Designing a minibinder against a Marinobacter zinc-ribbon domain-containing protein

The binder covers a target surface made of a loop near the amino terminus, a helix rich in aromatic residues and the neighbouring strands. It has 75 residues and three helices. All structures and binding effects here are computed, and none has been tested experimentally.

Target sequence: MKLTFDSCISKRTGEPLAAYESEYEAWSSADHASLFYGQDFTYYQCQRCQHWHLTPKQRYTPSKPCEFCTDGSGDTKELYSTRKGAVARAEIIGRESHIHLRVYECPYQTGWHLTKQ

Starting binder: SKEEEYKLLDDFKDALLVLLDVEEDEEKIENFIKNGLERLLKKGKISEKSYKLFIKIMFAIYKKVKKRIKKLKNQ

The two are predicted to dock like this:
Amino acid sequence: MKLTFDSCISKRTGEPLAAYESEYEAWSSADHASLFYGQDFTYYQCQRCQHWHLTPKQRYTPSKPCEFCTDGSGDTKELYSTRKGAVARAEIIGRESHIHLRVYECPYQTGWHLTKQ
Amino acid sequence: SKEEEYKLLDDFKDALLVLLDVEEDEEKIENFIKNGLERLLKKGKISEKSYKLFIKIMFAIYKKVKKRIKKLKNQ
């Protein structure tokens, strides 16, 4: 069953994002969209609404806040689970911000970080 | 049935909104709409009449959301 929540409105579009009650419903919807629309989708569980949302697969770069590493302003660095995902994110940011970002392996946890250097 | 076709349209609209949340390339978005509806037609999920109507509906939705993206970006 699809729902919408006030916590899950796209900041870019102002439109609510569909929320699925179960992982199976999200998987089924992502599979259907991938089969029929020519765009690969996957799903994730949202920590704000506790339901599932879809996302385009090529934008799925799973990360979490690092427990150890901060940037120069003291903000927690993102820890990307794969080097490929970190590189993809760096390329997106570089294109949008005209900043060259490099990827390096976290010295404390399994994963990858971005840096300007 | 018409009910089944409009359910597919609603699902396709939701997929478009997911794509618009993160995708900026207008050509990619336009191709998503065209190719997605063409696939539904070719697989027999919607009639040719519905295909022609749904093209208009989906591009109208995209145009409306694109205006909102522009407005929000200027804030």

Each step changes the binder and is compared with the reference, the best design so far.

1. Q: Do tyrosine in place of Phe12 and phenylalanine in place of Leu19 make the binder stickier? A: No, less sticky by prediction. Both sit in the first helix. Tyr12 keeps the packing on target Tyr37, and Phe19 leans on target Gln39, which leucine only grazed. Binder Asp21 and Lys45 lose packing, but neither change can be singled out. The start remains the reference.

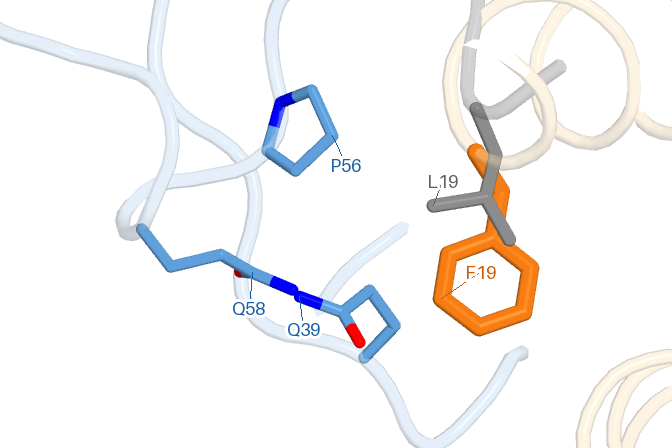
Phenylalanine in place of Leu19 near target Gln39, Pro56 and Gln58, with the old side chain gray, the new one orange and target residues blue. These views use one predicted model apiece and draw its polar contacts as dashes; only those that persist from model to model count as bonds in the text.

2. Q: How do valine in place of Leu20 and tryptophan in place of Arg68 affect complex formation? A: It is predicted to be strongly disfavoured, with no reliable placement of the binder. In the reference, Leu20's backbone hydrogen-bonds to target Arg12, while third-helix Arg68 forms a salt bridge with target Glu15. Tryptophan cannot supply that charge, which may contribute. Both changes are dropped.

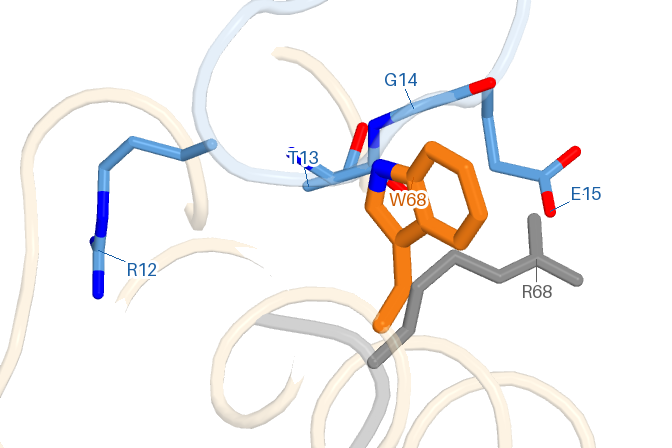
Tryptophan in place of Arg68 near target Thr13, Gly14 and Glu15.

3. Q: Do tyrosine in place of Ala15 and serine in place of Asp21 render the binder less effective? A: No, the model finds it more effective. Alanine packed only on target Tyr37. Tyrosine also reaches target Ser29, His32, Ala33, Phe41 and Leu54 and hydrogen-bonds to Ser29, plausibly filling a largely nonpolar hollow. Ser21 gives up aspartate's hydrogen bond to target Ser10. The pair shares the credit and enters the reference.

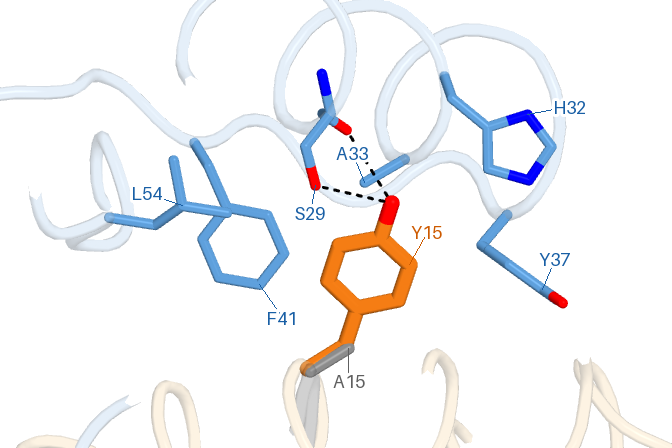
Tyrosine in place of Ala15 among target Ser29, His32, Ala33 and Tyr37, with the old binder laid onto the new pose.

4. Q: Does the binder bind better with valine in place of Tyr15, aspartate in place of Ser21 and lysine in place of Arg39? A: No, predicted binding is worse. Valine keeps some packing but no longer reaches target Ser29, His32 or Leu54. Second-helix Lys39 loses arginine's salt bridge to target Glu78 and hydrogen bonds to target Phe36 and Ser63. Asp21's restored bond to target Ser10 apparently cannot compensate. The reference stands.

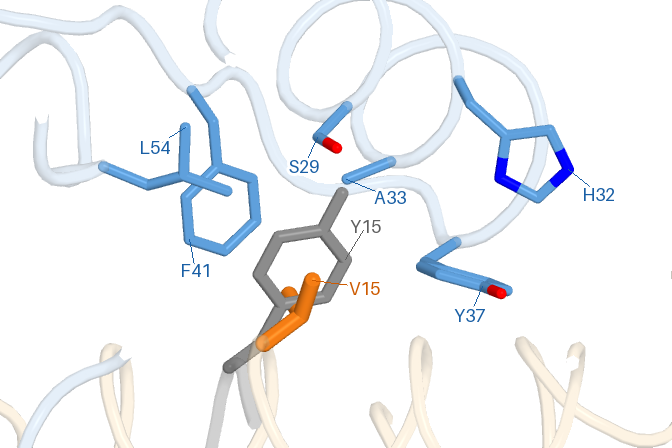
Valine in place of Tyr15 near target Ala33, Tyr37 and Phe41.

5. Q: Would phenylalanine in place of Val22, glutamine in place of Phe32 and phenylalanine in place of Leu37 disrupt binding? A: No, they enhance modelled binding. Phe22, ending the first helix, packs on target Arg59 as well as Pro56. In the second helix, Gln32 replaces a ring resting on target Gln39 with hydrogen bonds to that residue and the target's Tyr37 backbone. Phe37 meets target Phe36, where leucine had no lasting contact. Any of these could help, and all three join the reference.

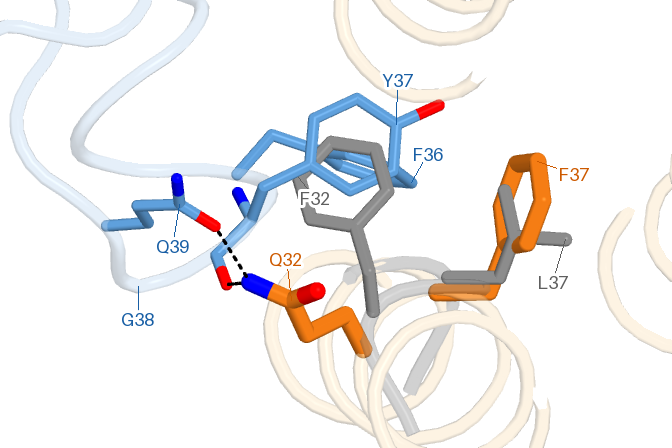
Glutamine in place of Phe32 and phenylalanine in place of Leu37 near target Phe36, Tyr37 and Gln39, with the old binder laid onto the new pose.

6. Q: Do phenylalanine in place of Gln32 and lysine in place of Leu72 make the binder stickier? A: No, it is predicted to be less sticky. Phe32 packs on target Tyr37 but cannot make glutamine's hydrogen bonds. Third-helix Lys72 trades packing on target Thr13 for a bond to the target's Lys11 backbone. Either loss could matter, and neither change is kept.

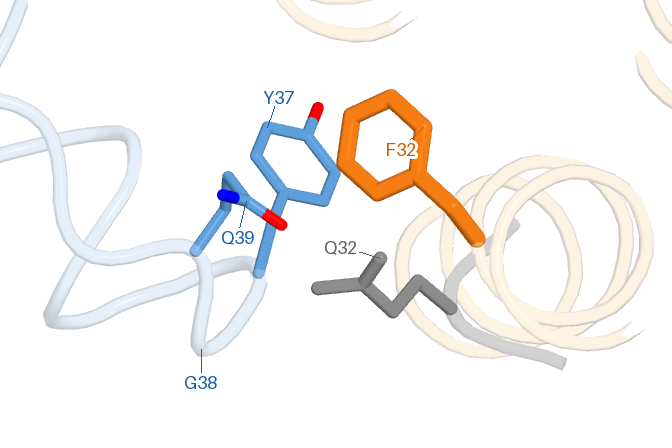
Phenylalanine in place of Gln32 near target Tyr37, Gly38 and Gln39.

7. Q: What do tryptophan in place of Glu23, valine in place of Arg39 and tyrosine in place of Arg68 do to complex formation? A: It is predicted to be heavily disfavoured, and the binder's position becomes uncertain. Glu23, in a loop, had bonded through its backbone to target Arg12. Probably more important, the replacements cannot reproduce Arg39's bonds to the target's Leu35 and Phe36 backbone or Arg68's salt bridge. The reference holds.

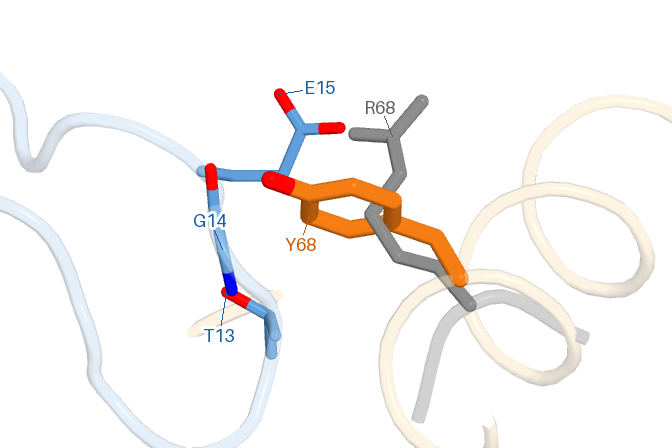
Tyrosine in place of Arg68 near target Thr13, Gly14 and Glu15, with the variant laid onto the earlier pose.

8. Q: Do tyrosine in place of Phe22 and alanine in place of Lys73 render the binder less effective? A: No, it is about equally effective by prediction. Either ring packs on target Pro56 and Arg59, so the hydroxyl seems to add little. Binder position 73 has no persistent target contact either way. The reference is retained.

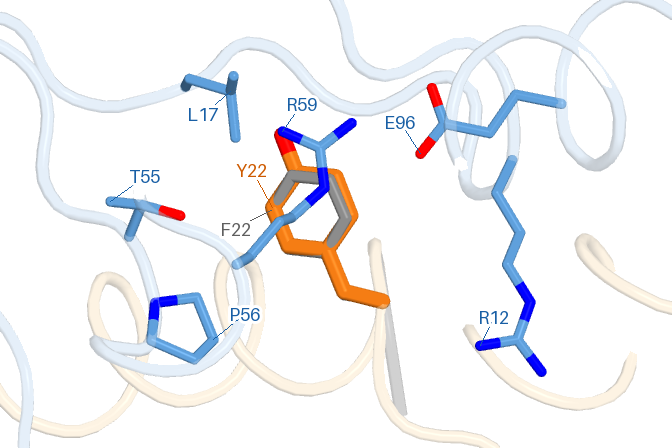
Tyrosine in place of Phe22 near target Pro56 and Arg59.

9. Q: Does the binder bind better with proline in place of Asp14, asparagine in place of Glu23 and leucine in place of Phe37? A: No, much worse in the model. Proline forfeits the salt bridge to target Lys2 and, lacking a backbone amide hydrogen, may distort the first helix. Asn23 still bonds to target Arg12 and Leu37 still packs on target Phe36, making proline the likeliest cause. Nothing carries forward.

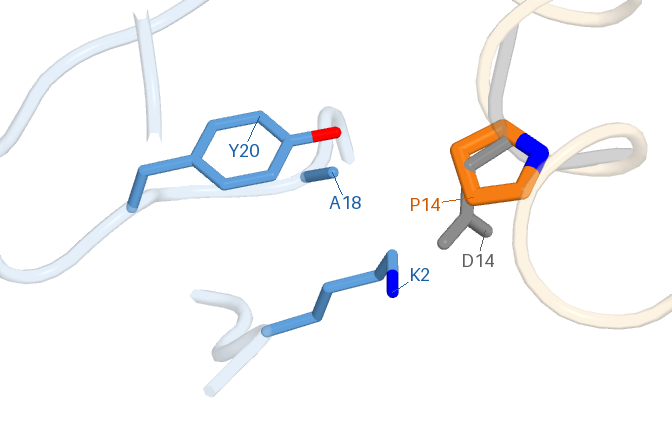
Proline in place of Asp14 near target Lys2, Ala18 and Tyr20.

10. Q: Would tyrosine in place of Phe12, tyrosine in place of Phe22 and methionine in place of Glu24 disrupt binding? A: No, predicted binding looks undisturbed. Both rings keep most of their contacts, though Tyr12 leaves target His32. Loop residue Met24 packs on target Arg12, which glutamate only brushed, without evident net benefit. The reference stays.

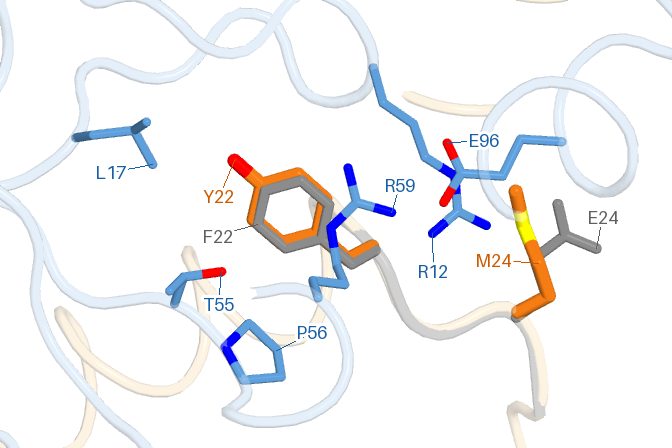
Tyrosine in place of Phe22 and methionine in place of Glu24 near target Arg12, Pro56 and Arg59.

11. Q: Do isoleucine in place of Leu8, lysine in place of Leu20 and glutamine in place of Arg39 make the binder stickier? A: No, far less sticky by prediction, with no dependable pose. Leu8 had only skimmed target His32. Lys20 may bring positive charge near target Arg12, and the shorter, neutral Gln39 may miss arginine's backbone partners. Both explanations are tentative, and the changes are discarded.

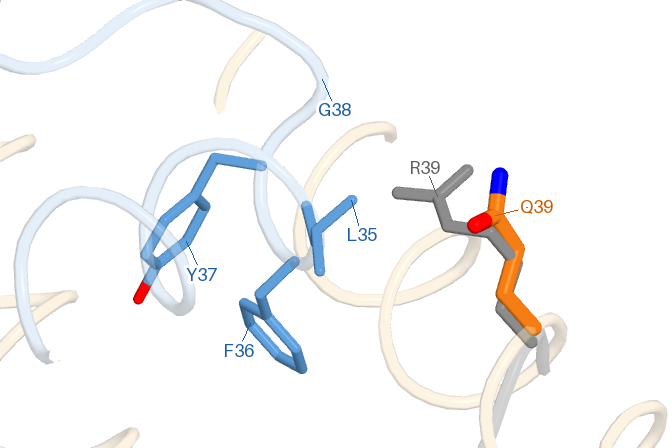
Glutamine in place of Arg39 near target Leu35, Phe36 and Tyr37.

12. Q: How does complex formation respond to asparagine in place of Leu17 and aspartate in place of Glu24? A: It is predicted to be strongly disfavoured. Asn17 exchanges packing on target Glu15 for hydrogen bonds to target Thr13 and Pro16. Asp24 pairs with target Arg12 but lies near the like-charged target Glu96. Binder Phe12 also loses its hold on target His32 and Phe36, suggesting a shifted fit. The reference is unchanged.

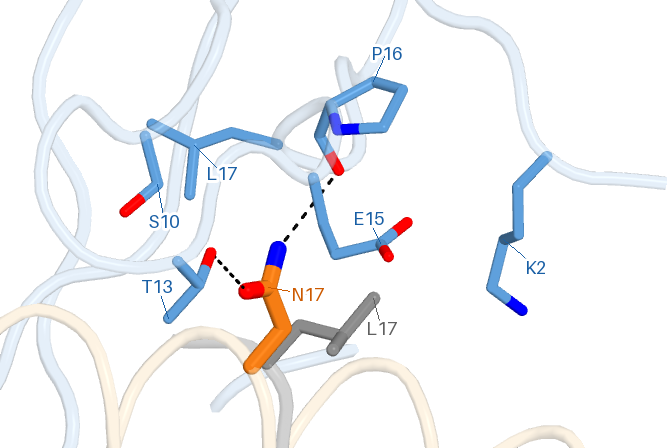
Asparagine in place of Leu17 near target Thr13, Glu15 and Pro16.

13. Q: Do tyrosine in place of Phe12 and asparagine in place of Leu17 render the binder less effective? A: No, it is modelled as about equally effective. Tyr12 keeps phenylalanine's contacts and adds a hydrogen bond to target His32. Asn17 bonds to the target loop while still packing on its Glu15. This points toward Asp24 as the problem in step 12, unless Tyr12 compensates here. Neither change is adopted.

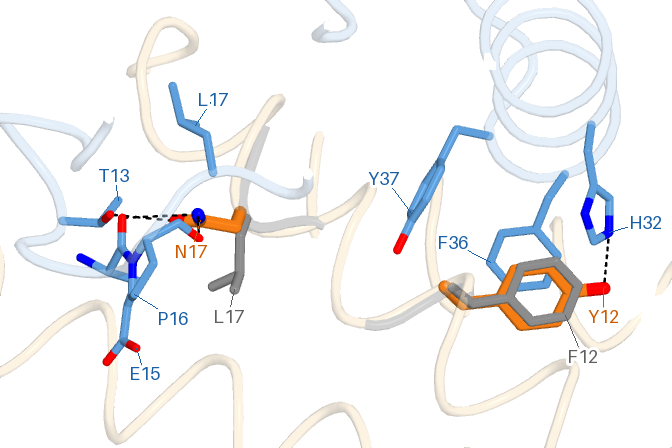
Asparagine in place of Leu17 and tyrosine in place of Phe12 near target Thr13, Glu15, His32 and Phe36.

14. Q: Does the binder bind better with glutamate in place of Leu20 and methionine in place of Gln32? A: No, it is expected to bind worse. Glu20 adds a salt bridge to target Arg12, but Met32 loses glutamine's hydrogen bonds and scarcely meets target Tyr37 and Gln39. As in step 6, those bonds appear valuable, though neither step isolates them. The reference remains.

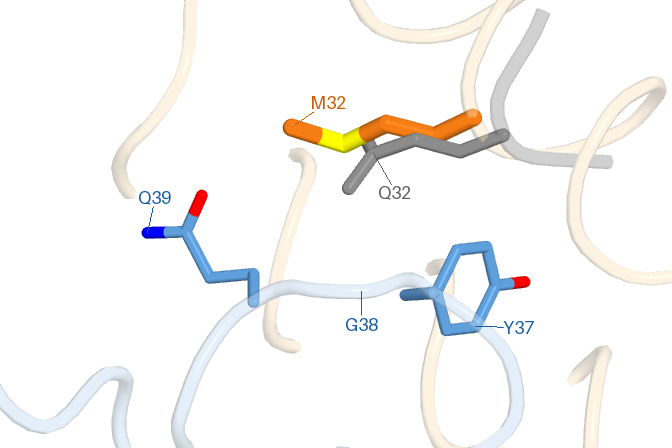
Methionine in place of Gln32 near target Tyr37, Gly38 and Gln39.

15. Q: Would valine in place of Leu16, tyrosine in place of Leu19 and leucine in place of Glu24 disrupt binding? A: Yes, predicted binding is severely disrupted. Val16 loses a faint contact with target Tyr37, and Leu24 only grazes target Arg12. Tyr19 abandons leucine's packing on target Tyr37 and Phe41. Together with step 1, this suggests a ring fits poorly there. All three are dropped.

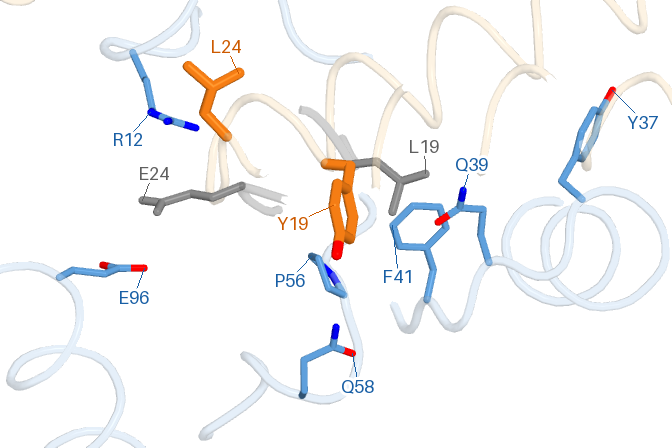
Tyrosine in place of Leu19 and leucine in place of Glu24 near target Arg12, Tyr37, Gln39 and Phe41.

16. Q: Do alanine in place of Tyr15, aspartate in place of Ser21 and leucine in place of Glu38 make the binder stickier? A: No, about equally sticky by prediction. Alanine packs only on target Tyr37 and Phe41, Asp21 keeps the bond to target Ser10, and binder position 38 stays out of steady contact. New salt bridges from binder Asp10 and Asp11 to target Lys2 may offset the lost packing. Tyr15 thus looks dispensable in this setting, but the reference is kept.

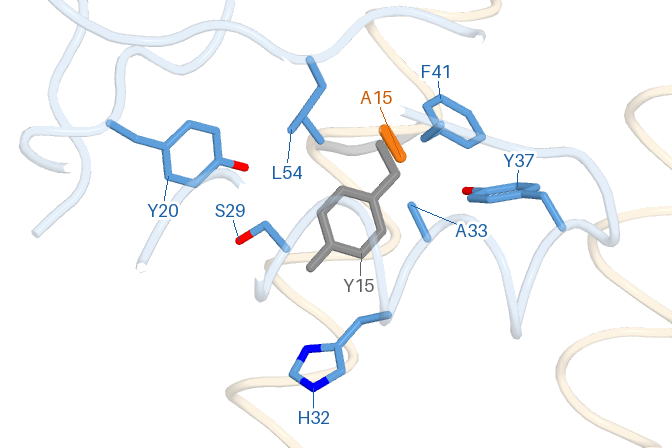
Alanine in place of Tyr15 near target Ser29, His32, Tyr37 and Phe41.

The best design comes from step 5 and carries Tyr15, Ser21, Phe22, Gln32 and Phe37. Its interface is confidently modelled, and it is predicted to bind far better than the start.

Final binder: SKEEEYKLLDDFKDYLLVLLSFEEDEEKIENQIKNGFERLLKKGKISEKSYKLFIKIMFAIYKKVKKRIKKLKNQ

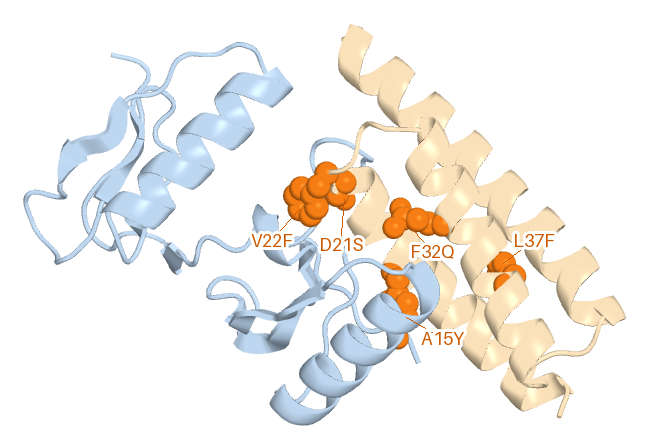
The final complex, with the target pale blue, the binder pale orange and side chains that differ from the start as orange spheres.

The predictions favour nonpolar packing on the target's aromatic patch of His32, Phe36, Tyr37 and Phe41, supplied by binder Phe12, Tyr15, Val18, Leu19, Phe37 and Leu40. Either phenylalanine or tyrosine suits binder positions 12 and 22, the latter against target Pro56 and Arg59, while position 15 can also accept alanine.

Around this packing, they favour polar partners on the binder: Gln32 for target Tyr37 and Gln39, Arg39 for the target helix's backbone, Asp14 for target Lys2 and Arg68 for target Glu15. Binder Val65, Ile69 and Leu72 cover target Thr13.

Although no change was tested alone, the predictions favour keeping both arginines and Leu20, and avoiding proline at binder position 14, rings at 19, aspartate at 24 and nonpolar side chains at 32.